Minibinder mutations against an archaeal NusB/RsmB/TIM44 domain-containing protein

A tryptophan marks the site on this archaeal NusB/RsmB/TIM44 domain-containing protein, lying near a helical face rich in phenylalanine. The binder is a three-helix minibinder of 78 residues. All structures and outcomes here are computed rather than measured, and real binding may differ.

Target sequence: MNDEDLVRILTNAGLAQFGDSLLNFAYSIALTETTGRPRGTKVQDKILADAAARAGLRKRLPRRVGRGDVANSLEALLGHVWLQKMITLEEIVSCLRLESPDHSKNFSILAEVALSKLRKQS

Starting binder: DEELEEEVEKLEEEAEELRRRAEEGEDPEEVIREIRKLMRRIMKKVEEISDSKNIEKVTRLFSIHNRLLKILEKLLQQ

Co-folded model of the target and the binder:
Amino acid sequence: MNDEDLVRILTNAGLAQFGDSLLNFAYSIALTETTGRPRGTKVQDKILADAAARAGLRKRLPRRVGRGDVANSLEALLGHVWLQKMITLEEIVSCLRLESPDHSKNFSILAEVALSKLRKQS
Amino acid sequence: DEELEEEVEKLEEEAEELRRRAEEGEDPEEVIREIRKLMRRIMKKVEEISDSKNIEKVTRLFSIHNRLLKILEKLLQQ
Repeated sequence: MNDEDLVRILTNAGLAQFGDSLLNFAYSIALTETTGRPRGTKVQDKILADAAARAGLRKRLPRRVGRGDVANSLEALLGHVWLQKMITLEEIVSCLRLESPDHSKNFSILAEVALSKLRKQS
Repeated sequence: DEELEEEVEKLEEEAEELRRRAEEGEDPEEVIREIRKLMRRIMKKVEEISDSKNIEKVTRLFSIHNRLLKILEKLLQQ
């Protein structure tokens, strides 16, 4: 996959909207499994934006994007790879169940896994 | 896809019935067990239909799962 195609994915609003739903779904599952108690929660844009930056997604985006756009890029990435069957729900949840209290780190690892899947798909 | 729509509708109906049983205080231990079972069925179905043509149905399954999770959270809050 070339850089132009990746940018198209990372800036796709429809994919980001779907990915938001997917990630909230997977994150709630991971928290519930980790704590043993049901935890329905929405992932904060700050966490996702930091994770996207750690995974190098911000460097792939247009220069005048805000924090919300950076967070959206991670959501769009995960929405894309999941819809293309490149990553499973179990893989997503597993990344988010990691013992690290730094949730941004867990999401950055997930983003790196997704990027790896795209490179192998070429 | 009529078959898949029927499956999603059935899951929605099952979730609504469990919501009603929970709200009415029916055997809470059994309701908790049935909610967990239904949530696992939904997670399995989401993975089975993970495809761009099914985005609408997948999104509905996410919604059903979230509703069940909130009911479960309330029942286990003791």

At the outset, binder helix 2 lies against target F25, I29 and W82, and the following loop reaches target K85. Helix 3 runs from target F18 to the target loop at P38. Each round mutates the parent sequence, the best binder so far.

Round 1. With D51E and F62V, predicted association is strongly disfavored relative to the parent sequence. Binder F62 originally rests against target F18, S21, L22 and F25, while D51 only grazes target L83 and K85. The variant has no reliable modelled placement. Valine is probably too small to replace the ring, although the two mutations are not separated here.

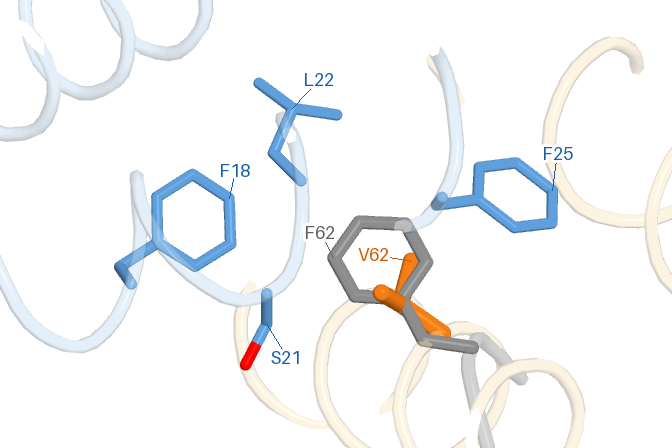
F62V near target F18, S21, L22 and F25, with the old side chain gray, the new one orange and target residues blue. Here and below, any dashes link polar atoms that lie close in one sampled model; the description keeps to bonds found in a majority of the models.

Round 2. Under K53P, I55V and T59K, the interface is expected to become much weaker. Binder V55 keeps target F18 but gives up L83, K59 settles against F18, and the previously free position 53 now brushes target W82 and K85. Binder S50 loses its packing with W82. Proline restricts the backbone, so P53 may distort the loop.

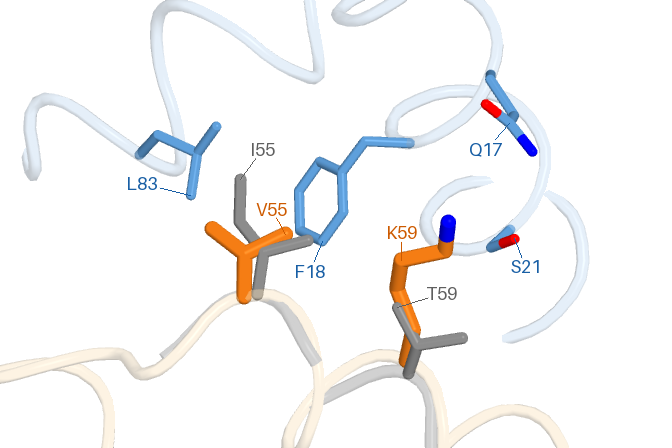
I55V and T59K with target Q17, F18, S21 and L83.

Round 3. Introducing S50Y and H65I sharply lowers predicted affinity. In the parent, binder S50 touches target W82 and hydrogen-bonds to K85, while H65 meets target F25 and I29. The variant cannot be placed with confidence. Tyrosine may be too bulky for the serine's space, but H65I could also contribute.

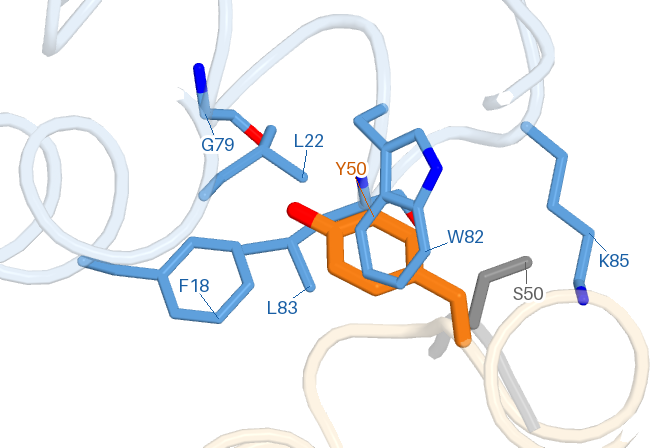
S50Y, laid onto the earlier design's pose, with target F18, L22, W82, L83 and K85.

Round 4. The set M43I, S52P and H65Q is predicted to outperform the parent sequence. Binder I43 keeps target I29, and Q65 keeps F25 but leaves I29. P52 presses against target L83, which serine only skimmed. Binder S50 gains a hydrogen bond to the target W82 backbone, and E47 gains packing with target L89. Proline may steady the loop while offering a nonpolar surface, though no mutation is isolated. All three carry forward.

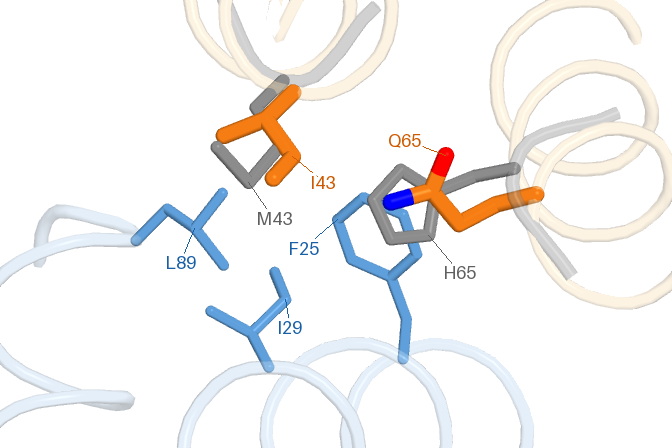
M43I and H65Q with target F25, I29 and L89.

Round 5. For the binder carrying E47K and Q77A, association is computed to be far less favorable than for the parent. Position 77 stays off the target. Binder K47 forms a salt bridge with target E90 but loses glutamate's hydrogen bond to the target L89 backbone. Binder S50's bonds to the target W82 backbone and K85 also go, as does I55's contact with L83. Glutamate can accept a bond from a backbone NH and lysine cannot, which may matter more than the new charge pair.

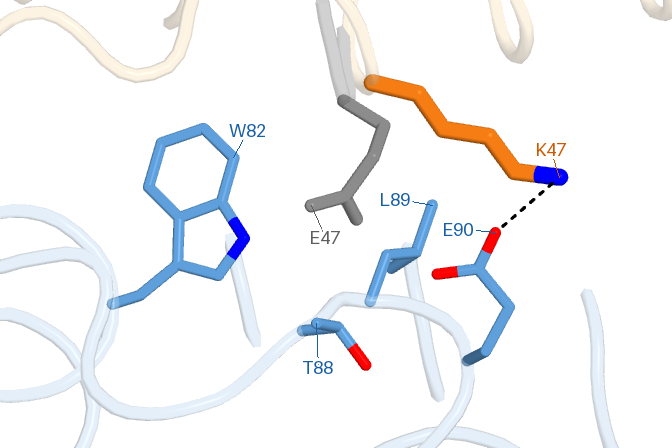
E47K with target W82, T88, L89 and E90.

Round 6. Under T59K and Q65H, the modelled interface becomes stronger. Binder K59 lies against target F18, which threonine hardly reached, and the restored H65 touches target F25 as glutamine did. Lysine's long carbon chain may cover the F18 ring, or histidine may suit F25 better. Both mutations enter the parent sequence. The return of T59K also suggests it was not the main problem in round 2.

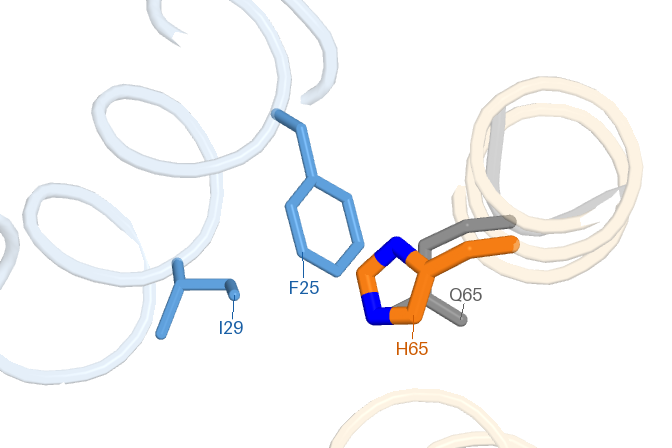
Q65H with target F25 and I29.

Round 7. Introducing E9R, S50E and L69A lowers the expected affinity. Position 9 is away from the interface. Binder E50 loses serine's contacts with target W82 and only brushes K85, whose hydrogen bond passes to the binder I49 backbone. A69 scarcely reaches target P38, R39 and G40, where leucine fitted closely. Binder E47 also loses target T88 and its bond to L89. New contacts, from binder P52 to W82 and K70 to G40, apparently do not compensate.

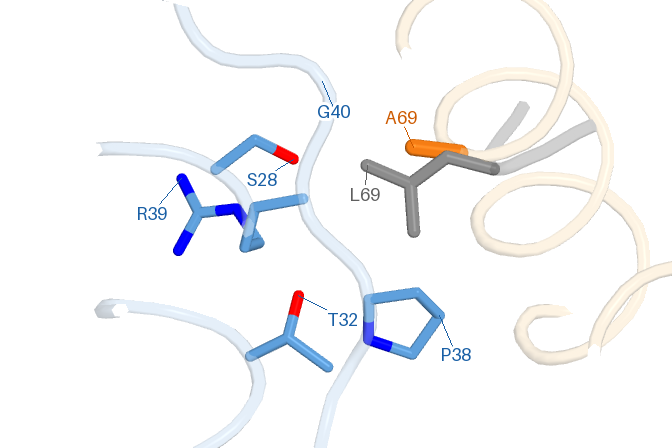
L69A with target S28, T32, P38, R39 and G40.

Round 8. Together, S50E and V58A underperform the parent sequence in the prediction. Binder A58 still touches target F18 and W82, as valine did, though with less nonpolar surface. E50 again gives up W82, and binder E47 slips from target T88. The recurrence suggests that glutamate fits poorly where a small serine sat.

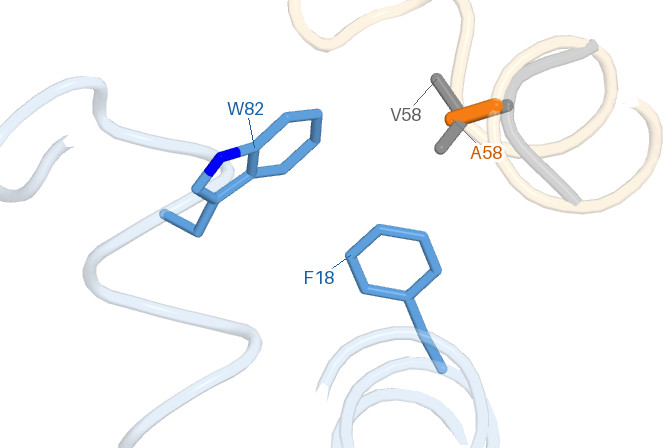
V58A with target F18 and W82.

Round 9. With M39Q, S50E and L69A, modelled association is disfavored relative to the parent. Binder position 39 makes no lasting target contact before or after. Much as in round 7, E50 leaves target W82, A69 loosens from the target P38 loop, and binder E47 loses its bond to target L89. The shared pair of mutations is the likely cause.

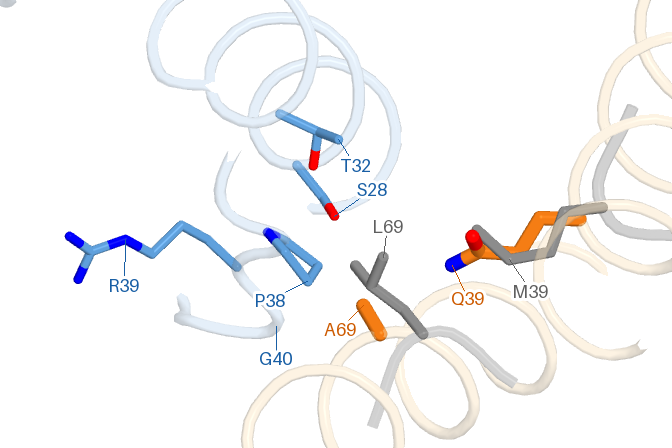
L69A and M39Q with target S28, T32, P38, R39 and G40.

Round 10. Under D51E, L69M and L76V, the interface is predicted to be neither stronger nor weaker. Binder E51 moves into closer contact with target K85. M69 keeps target P38 and R39 while trading G40 for S28, and V76 still meets P38. Similar side chains seem tolerated here, which points toward F62V as the trouble in round 1. The parent sequence stays.

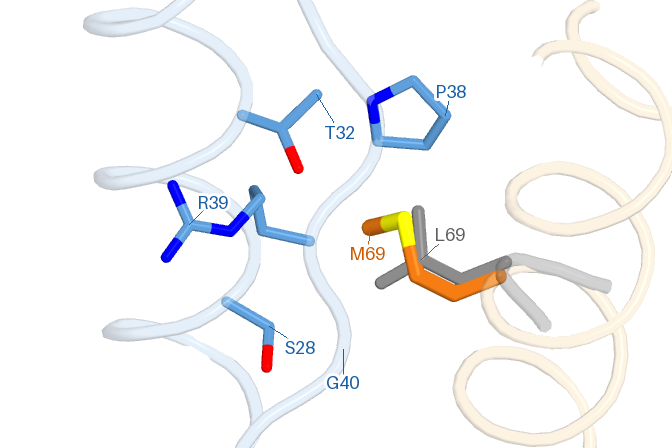
L69M with target S28, T32, P38, R39 and G40.

Round 11. Introducing I55V and I71L keeps predicted affinity about level, and neither is adopted. Binder V55 retains both target F18 and L83, and position 71 stays clear of the target. Valine appears adequate here, shifting suspicion in round 2 toward K53P, although the parent has since changed.

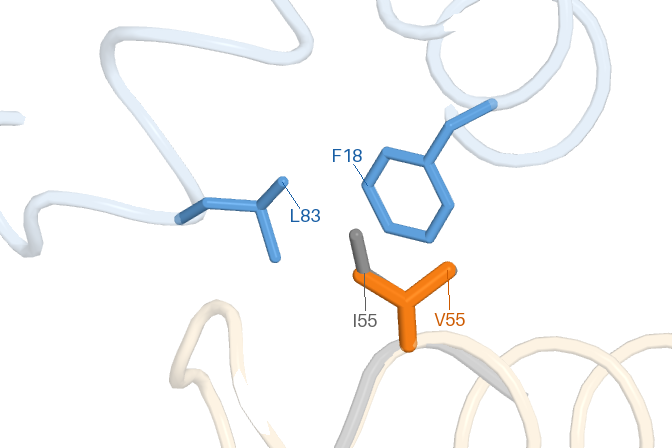
I55V with target F18 and L83.

Round 12. The set K44A, K53P and V58A is expected to fall short of the parent sequence. Position 44 remains out of contact, binder A58 keeps target F18 and W82, and P53 newly reaches target L83. Despite this and other small gains, binder S50 loses both its packing and its hydrogen bond with W82, and E47 leaves target T88. As in round 2, P53 may reshape the loop, but V58A could share the cost.

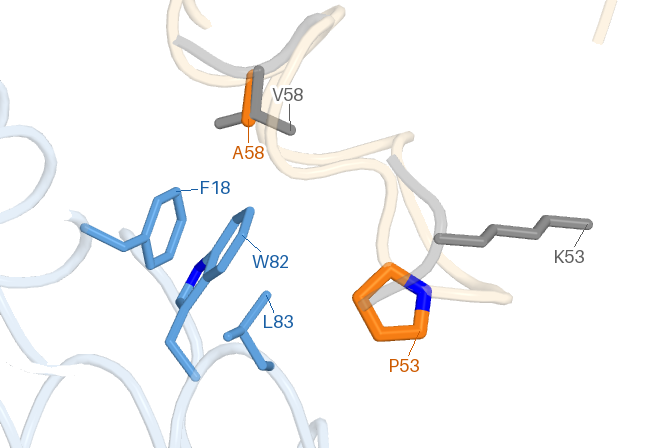
V58A and K53P with target F18, W82 and L83.

Round 13. For the binder carrying F62N and L69D, predicted association is heavily disfavored. No dependable arrangement of the complex emerges. The parent uses binder F62 to cover target F18, L22 and F25, and L69 to meet the target P38 loop. Short polar side chains probably serve these surfaces poorly, even with positively charged target R39 near the aspartate.

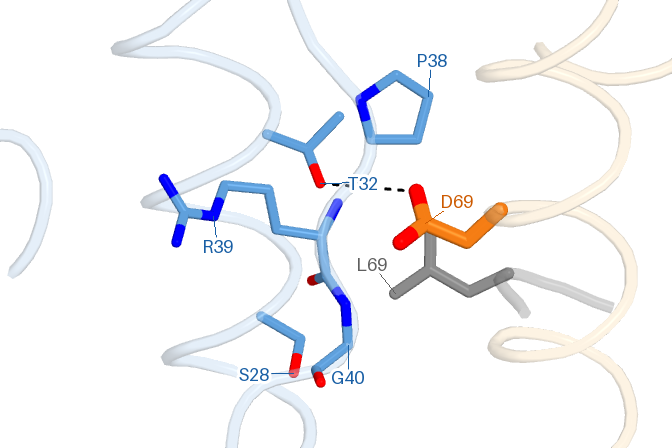
L69D with target S28, T32, P38, R39 and G40.

Round 14. Under I43L, E47K and I55W, the computed interface becomes far weaker. Binder L43 leaves target I29 and only skims F25 and L89, while K47 loses steady target contact altogether. W55 keeps target F18 and L83, but binder S50 parts from W82 and P52 from L83. New hydrogen bonds from binder N66 to target S28 and the T41 backbone suggest a shifted binder, with no single mutation clearly responsible.

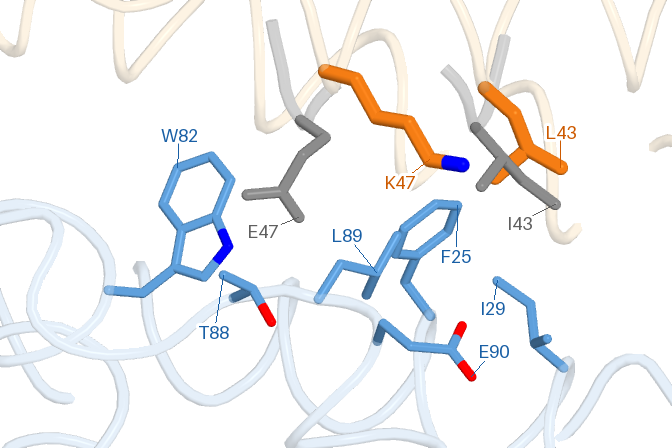
E47K and I43L with target F25, I29, W82, T88, L89 and E90.

Round 15. Introducing E47K and D51E greatly lowers modelled affinity. Binder E51 grazes target L83 and K85 just as aspartate did. K47 again pairs with target E90 while losing T88 and the bond to the L89 backbone, and binder S50 loses its bond to target W82. Since D51E is tolerated in round 10, E47K is the likely cause.

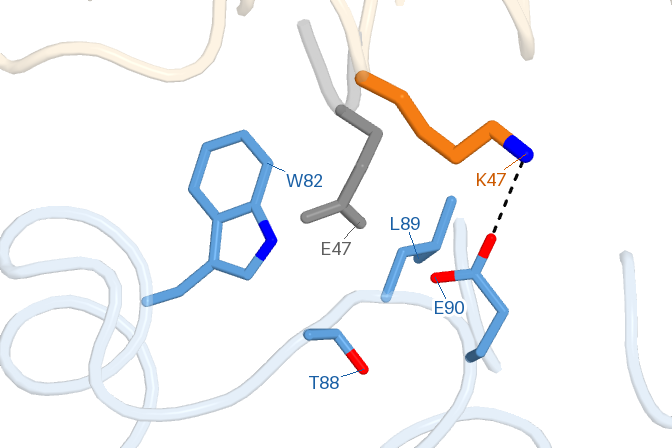
E47K with target W82, T88, L89 and E90.

Round 16. The pair F62Y and L69Q is predicted to perform far below the parent sequence. The variant's placement is too uncertain to give new contacts. Tyrosine keeps binder F62's ring but may push a hydroxyl among target F18, L22 and F25. Glutamine makes position 69 polar beside target P38. Either could be responsible.

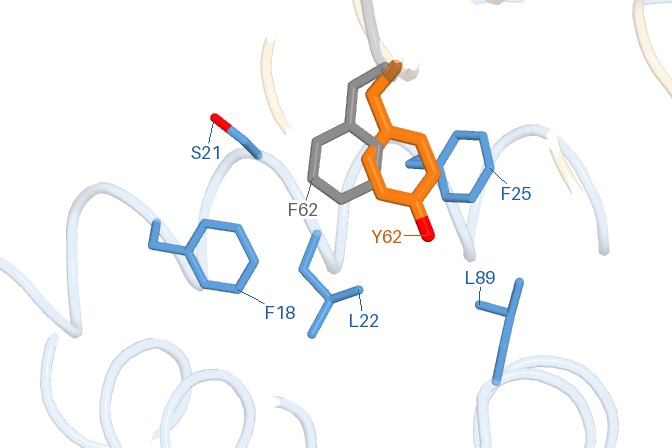
F62Y, laid onto the earlier design's pose, with target F18, S21, L22, F25 and L89.

The best design overall comes from round 6. It differs from the start by M43I, S52P and T59K, with H65 restored. It is predicted to bind far better than the start, and its interface is modelled with confidence.

Final binder: DEELEEEVEKLEEEAEELRRRAEEGEDPEEVIREIRKLMRRIIKKVEEISDPKNIEKVKRLFSIHNRLLKILEKLLQQ

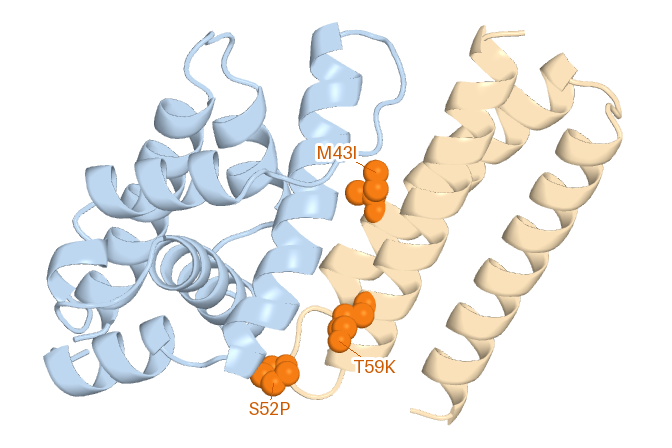
The final complex, with the target pale blue, the binder pale orange and side chains that differ from the start as orange spheres.

For this target, the predictions favor a nonpolar center, with binder F62 against target F18, L22 and F25. Around it, binder I43, V46, V58 and isoleucine or valine at 55 cover target I29, F25, W82 and F18, with K59 beside F18 and H65 beside F25. Toward the target P38 loop, they favor leucine or methionine at 69, supported by L72, E73 and leucine or valine at 76. At the other end, they favor E47 bonding to the target L89 backbone, a small S50 bonding to target W82 and K85, and P52 against target L83.

The predictions disfavor designs with lysine at binder position 47, larger side chains at 50, proline at 53, alanine at 58, any tested replacement of F62, or small or polar residues at 69. Because every round combines mutations, these preferences remain inferences, best supported where an outcome recurs with different partners.